The target is a DUF4440 domain-containing protein from Bacteroidota, and the sequence here may be just one domain of it. Its binding site spans helices, strands and loops, mixing hydrophobic side chains with lysines, polar residues and backbone groups available for hydrogen bonding.

Here is the target: MYKTKLALISILLFFTIQISFGQKKVSEADTKELEAAETKMFDAVLKYDSAYWKDNVPDDYITINADGVMQTKEQILADSSRKNLFAGVSFKLFDRKIRLYGDVAIINGRSQYLMGDKILGEVYHTEIWIRRNGKWMFDGWQGTYTKGTQTNFRPH

And here is our starting design, a helical minibinder of 63 residues: MNSFYRHSVEQKTKEEMLEILRDFRSKLKSGEFTSERAKNAFIEFSEVAEEYFGSDFIPELLK

In silico complex, binder last:
């Protein structure tokens, strides 16, 4: 009887220890997947790829752009002023910080928008990502223009 | 009016913006940029710059 209780206690202690050690930091695999998803998102947005919006952005997506304009996914897809906006524009990303909370990720960083070697604008941003069925979906954006363009210290 | 172009224009001198848009025009002429999107973006960006810098901007750009 006492041997059975000791075995049960040892099993419970083992599970408790495993649960504590199982609460690990963000995996490198998740980080790599999010970085790839972010690059794909920036490329698709600059190209005005409406298929990306339909396939990779949930219906509850909200953007607040750096000019303080808030739009839903439906409003973005109906906004003809976005059609030409970034033609000829490239991007560079800096200072990426990824925080994972299960199936939710928050990415902060600094984005530069360029034509050739000239910086057209620079934004501090927050991105919200939600994993659904093994796929990172882009679910939110907020940007704020920087107070002055910063030179890139550590490109990502 | 496109607020991204307005922000960009407001951060630059006339001469800096002329340099950017002359380069954009050069890429359209060389065929590096061929899309209708790129042609329309050049026109829209140049119009925002003209509104900000004045009526001489586009004649000077096209010299």
């Amino acid at each position: 009887m006492y041997k059975t209780k000791l075995a049960l206690i040892s099993i419970l202690l083992f599970f408790t220890i495993q649960i504590s050690f199982g609460q690990k930091k963000v995996s490198e695999a998740d980080t790599k997947e999010l970085e790839a998803a972010e690059t794909k998102m920036f490329d698709a947005v600059l190209k005005y790829d409406s298929a990306y919006w339909k396939d990779n952005v949930p219906d509850d997506y909200i953007t607040i752009n750096a000019d303080g304009v808030m739009q839903t996914k439906e409003q973005i897809l109906a906004d003809s002023s976005r059609k030409n906006l970034f033609a000829g524009v490239s991007f560079k990303l800096f200072d990426r910080k990824i925080r994972l909370y299960g199936d939710v990720a928050i990415i902060n960083g600094r984005s530069q928008y360029l034509m050739g070697d000239k910086i057209l604008g620079e934004v501090y941003h927050t991105e919200i990502w939600i994993r659904r069925n093994g796929k990172w979906m882009f679910d939110g954006w907020q940007g704020t223009y920087t107070k002055g363009t910063q030179t890139n210290f550590r490109p990502h | 009016m496109n607020s991204f172009y307005r922000h960009s224009v407001e951060q630059k001198t006339k001469e800096e913006m002329l340099e950017i848009l002359r380069d954009f025009r050069s890429k359209l002429k060389s065929g590096e940029f061929t899309s209708e999107r790129a042609k329309n973006a050049f026109i829209e960006f140049s119009e925002v710059a003209e509104e900000y810098f004045g009526s001489d901007f586009i004649p000077e750009l096209l010299k």

All the structures and outcomes that follow are computed from modelled interfaces, not measured. Each step alters the best design so far, which we call the reference, and is compared with it. All changes are in the binder.

We begin with H7M/R37N. His7, in the binder's first helix, rests against the target's Tyr145. Arg37, in the third, hydrogen bonds to the backbone of target Leu46 and Lys83 while lying against Lys47 and Ala87. The variant ranks far lower, and the model cannot place it on the target with confidence. Asparagine is plausibly too short to span arginine's partners, though the loss of His7 may also matter.

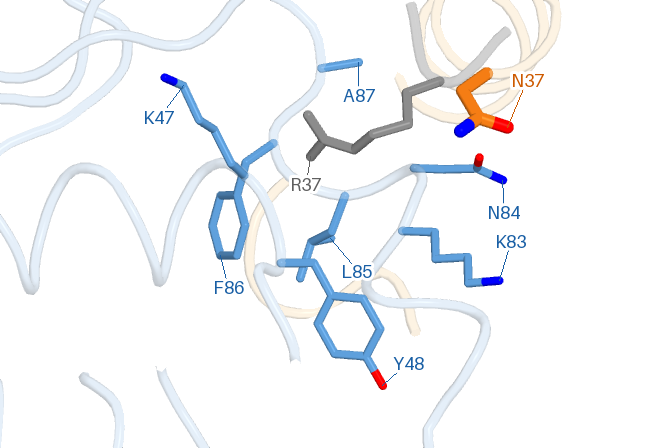
R37N near target Lys47, Lys83 and Ala87, with the old side chain gray, the new one orange and the target's residues blue. Dashes in these pictures mark polar contacts in a single prediction; the text goes by what most predictions agree on, which may be fewer bonds.

Step two is S3H/F24M. Ser3, in the first helix, hydrogen bonds to the target's Asp67, and Phe24, in the second, leans on target Met115. The modelled interface deteriorates sharply. His3 still meets Asp67, but without the hydrogen bond, and Met24 still meets Met115. The cost could lie in the lost bond, in trading a rigid ring for a flexible chain, or in both.

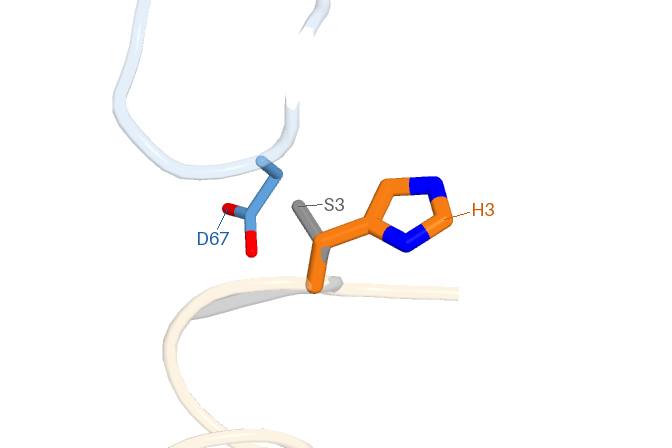
S3H beside target Asp67.

Now a single change, E44D, in the third helix, where Glu44 hydrogen bonds to the target's Asn84. Predicted affinity is lower. Asp44 only grazes Asn84. The charge is the same but the side chain is one carbon shorter, so this looks like a matter of reach.

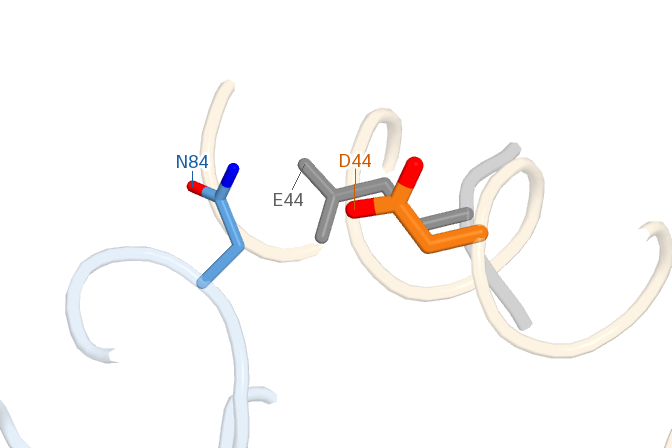
E44D beside target Asn84.

Step four is I20A/R37N. Ile20, in the second helix, sits against target Lys118 and Leu120, and Arg37 holds the backbone of Leu46 and Lys83. This design underperforms by a wide margin in silico, with no reliable placement on the target. Both such cases share R37N, which casts suspicion on it, but alanine also removes much of Ile20's hydrophobic surface.

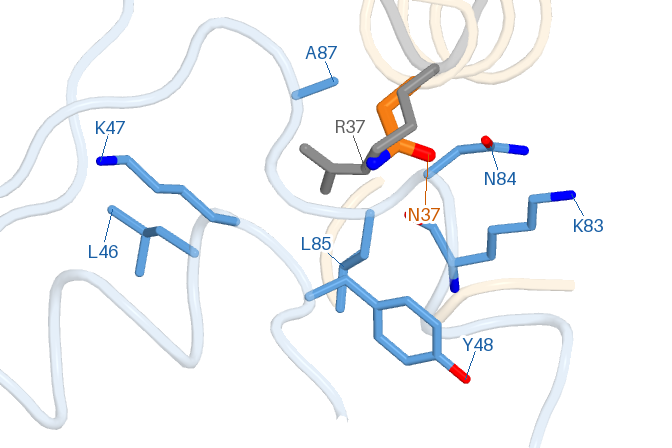
R37N near target Leu46, Lys47 and Lys83, with the variant laid onto the earlier design's pose.

Next comes A41M. Ala41 is a small residue in the third helix, tucked against the target's Asn84. The variant is expected to be a weaker binder. Met41 reaches target Ala87, Val89 and Met115, and the binder's Ile20 and Phe33 also meet Met115, but its Phe4 loses target Tyr113. The added bulk may disturb the fit elsewhere, so more contact need not mean a better interface.

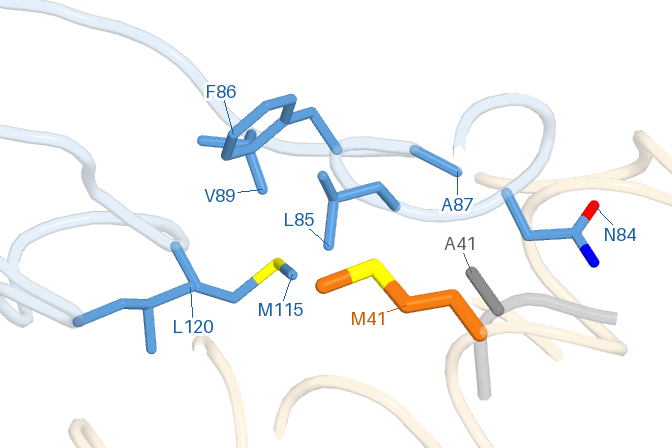
A41M among target Asn84, Ala87, Val89 and Met115.

Step six, K12Y/T13S, is in the loop after the first helix. Lys12 hydrogen bonds to the backbone of target Ile119, and Thr13 has no consistent partner. The modelled interface improves, and this design becomes the reference. Tyr12 keeps the backbone bond, Ser13 brushes target Arg154, and the binder's Glu16 forms a salt bridge with that arginine. Meanwhile, binder Glu19 loses its salt bridge to target Lys118, Ser8 its hydrogen bond to the backbone of Leu120, and Ile20 its contact with Leu120. Removing a positive charge near Lys118 and Arg154 may help, but we cannot credit either change alone.

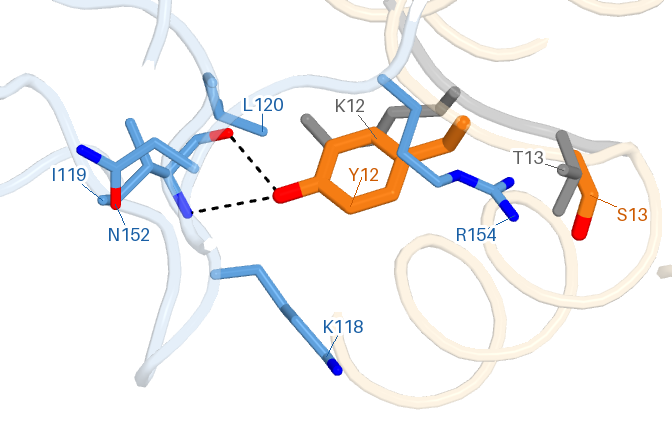
K12Y/T13S near target Lys118, Ile119, Leu120 and Arg154.

From this new reference we try S8V. Ser8, in the first helix, lies against the target's Leu120. The result ranks lower. Val8 keeps that contact and Glu19 regains its salt bridge, but Glu16 loses its own. The binder's Phe4 also comes off target Tyr113, and Phe45 comes off Leu120. A branched side chain may crowd a spot where these rings need to approach closely.

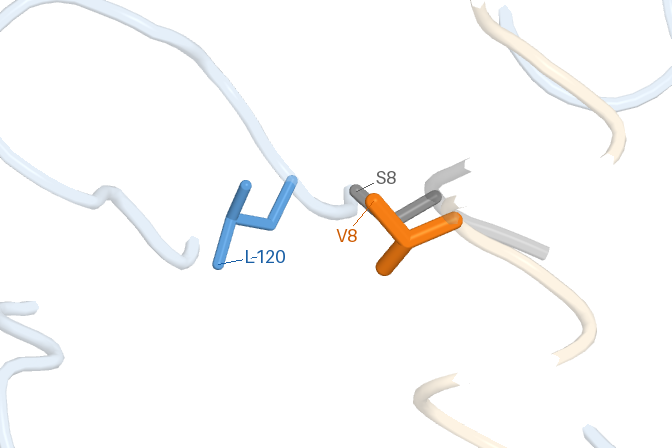
S8V beside target Leu120.

Step eight is N2Q, near the binder's amino terminus, where Asn2 has no lasting contact in the reference. Predicted affinity is essentially unchanged, so the reference stays. Gln2 finds no partner either, as we might expect for a similar side chain at the edge of the interface. Elsewhere, Ser8 recovers its hydrogen bond and the Glu16 salt bridge disappears.

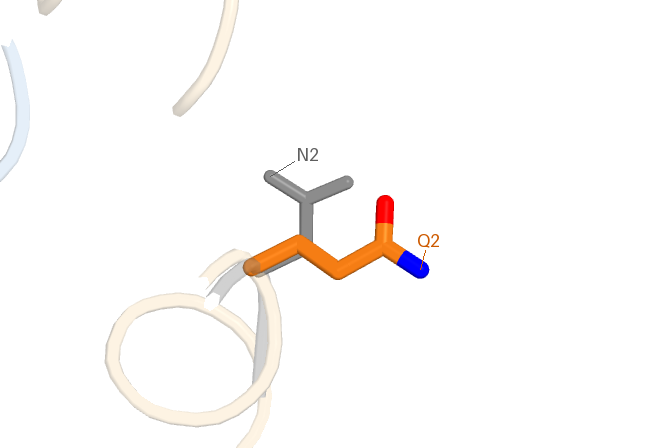
N2Q, with no target residue close enough to be drawn.

Now A38H, in the third helix, where Ala38 only just reaches the target's Ala87. The variant outperforms the reference in silico and takes its place. His38 settles against Ala87, and the binder's Phe45 adds a contact with target Met115. The ring probably fills space that alanine left open. The Glu16 salt bridge is lost here too, which suggests it is dispensable.

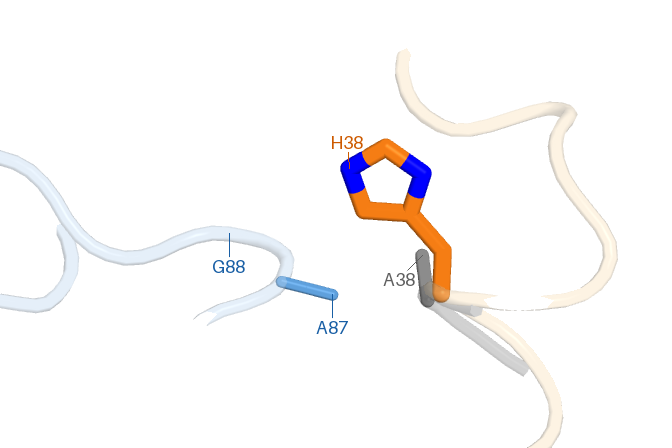
A38H beside target Ala87 and Gly88.

Carrying K12Y/T13S/A38H forward, we try F24M/R37I. Phe24 contacts target Met115, and Arg37 bonds to the backbone of Leu46 and Lys83. Predicted affinity is much lower. Met24 stays on Met115, but Ile37 retains only Ala87, and the binder shifts its position. Ser3 leaves target Asp67, and Tyr5 loses its hydrogen bond to the backbone of Leu85, although Asn2 gains one there. Isoleucine's side chain cannot donate hydrogen bonds, a likely cause. Still, F24M has now featured in two large drops and may share the blame.

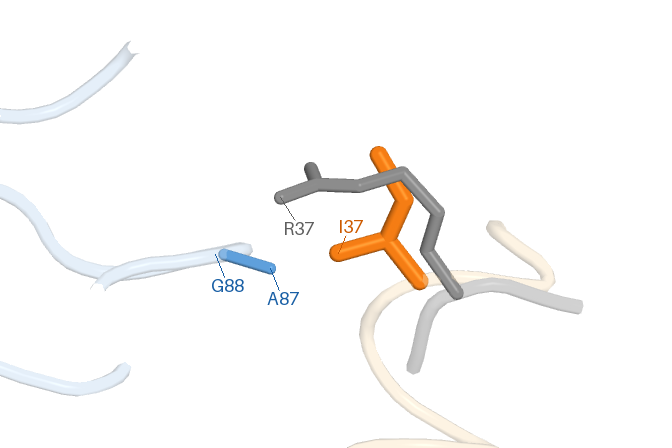
R37I near target Ala87 and Gly88, with the old binder laid onto the new pose.

Step eleven is Y12I. In the current reference, Tyr12 both hydrogen bonds to the backbone of target Ile119 and lies against that residue. The modelled interface deteriorates. Ile12 contacts Leu120 instead, and gains by Ser8, Glu19 and Ile20 do not make up the difference. Lysine and tyrosine both supported the Ile119 bond, so this position seems to need more than hydrophobic bulk.

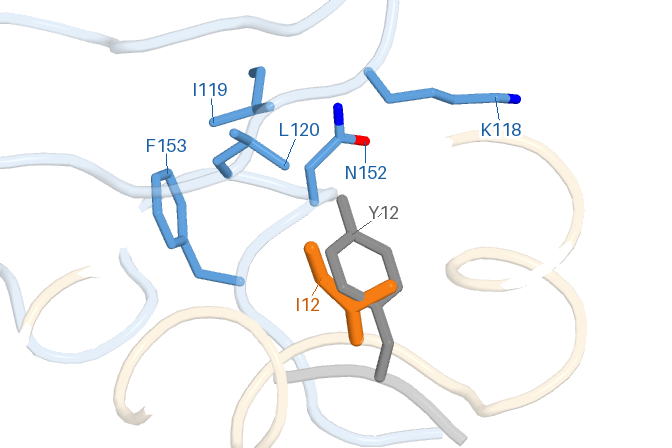
Y12I near target Ile119 and Leu120.

We turn to Y5V, in the first helix. Tyr5 covers the target's Leu85 and hydrogen bonds to its backbone. We get a design that is expected to be a far weaker binder. Val5 hardly reaches Leu85, the bond is gone, and the binder's Ala41 loses target Asn84. Tyrosine offers a broad ring and a hydroxyl together, and the drop probably reflects valine having neither.

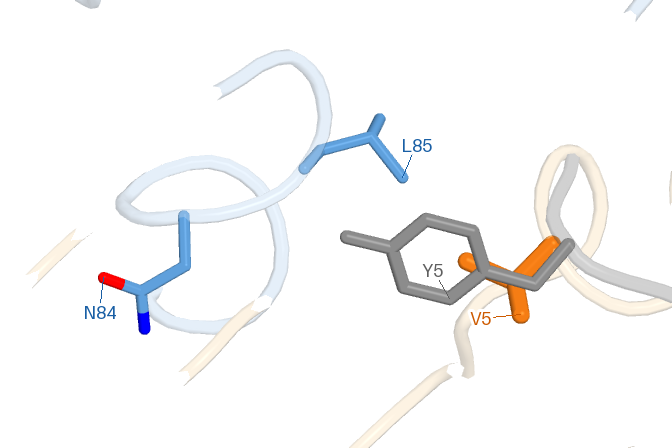
Y5V beside target Asn84 and Leu85.

Step thirteen revisits S8V, now with His38 present and Ser8 still against target Leu120. It underperforms in silico. Val8 stays on Leu120, but Phe4 again loses target Tyr113, and Phe45 loses both Met115 and Leu120. That fits the idea of crowding.

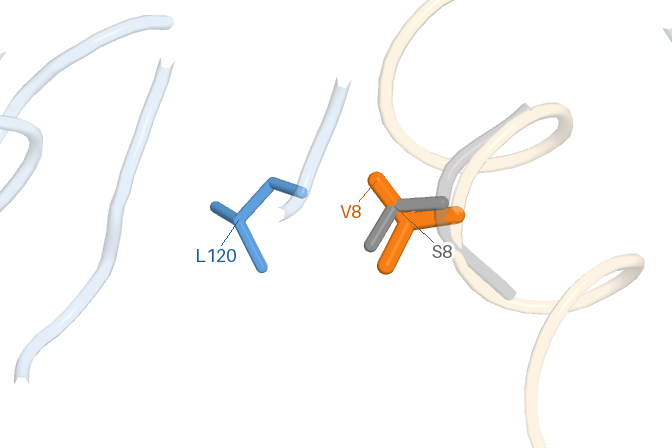
S8V next to target Leu120.

Next is Q11N, in the loop after the first helix, where Gln11 lightly touches the target's Gln150 and Phe153. This one ranks lower. The shorter Asn11 keeps only a faint contact with Gln150. Reach may matter, but such marginal contacts do not really explain the result.

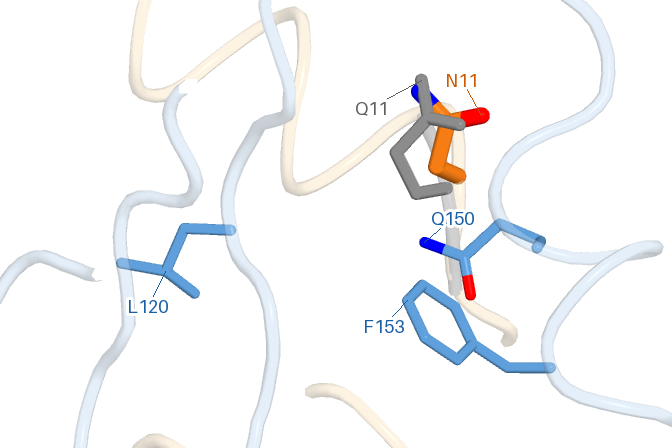
Q11N near target Gln150 and Phe153.

Step fifteen is N2D/S8V. Asn2 skims target Leu85 in this reference, and Ser8 sits against Leu120. Predicted affinity falls. Asp2 has no regular partner, Val8 remains on Leu120, and the binder's Phe45 loses Leu120, as it has in every design with Val8. S8V could account for the decline, so we learn little about N2D.

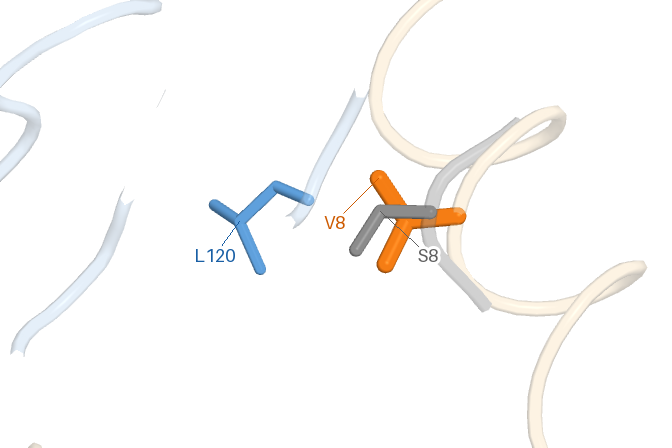
S8V alongside target Leu120.

Step sixteen is E36D/R37E, in the third helix. Glu36 has only a glancing contact with target Asn84, while Arg37 bonds to the backbone of Leu46 and Lys83. The pair is expected to give a weaker binder. Asp36 still grazes Asn84, and Glu37 forms a salt bridge with Lys83 but gives up the backbone bonds and the contacts with Lys47 and Ala87. The drop is smaller than with the other Arg37 replacements, perhaps because the salt bridge partly compensates, though the accompanying changes differ.

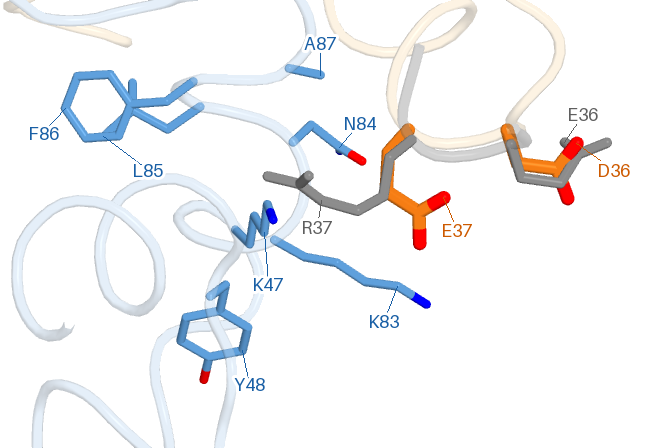
E36D/R37E near target Lys47, Lys83, Asn84 and Ala87.

The best design overall carries K12Y/T13S/A38H. It ranks far higher than the start, and its interface is modelled with confidence.

Its sequence is: MNSFYRHSVEQYSKEEMLEILRDFRSKLKSGEFTSERHKNAFIEFSEVAEEYFGSDFIPELLK

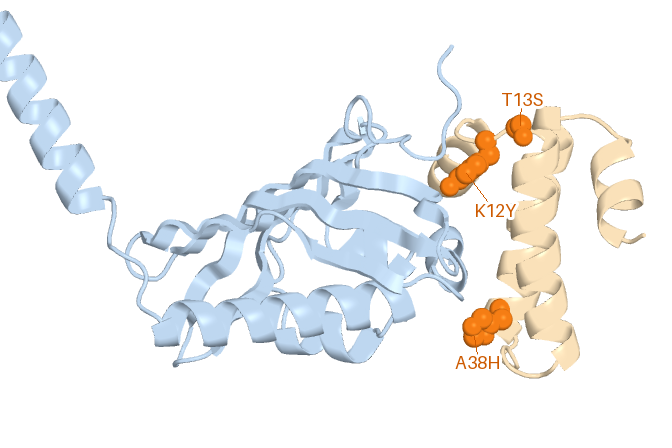
The whole final complex, with the target pale blue, the binder pale orange and the side chains that differ from the start as orange spheres.

So what does this target want? The predictions favor binder side chains that both cover its surface and hydrogen bond to its backbone: tyrosine at position 5 for Leu85, tyrosine at 12 for Ile119, and arginine at 37 for Leu46 and Lys83, although Arg37 was never changed alone. They favor glutamate's reach at 44 for Asn84, glutamine over asparagine at 11, and a histidine ring at 38 against Ala87.

The binder's Phe4 and Phe45 provide hydrophobic contact around the target's Tyr113, Met115 and Leu120, and preserving it appears to call for small residues at binder positions 8 and 41. Ser3, His7, Ile20 and Phe24 are sensible to keep, on the weaker evidence of paired changes, while position 2 tolerates glutamine. What the predictions discourage is shortening a side chain that reaches a polar partner, trading a backbone hydrogen bond for hydrophobic contact alone, and adding bulk where the fit is already close.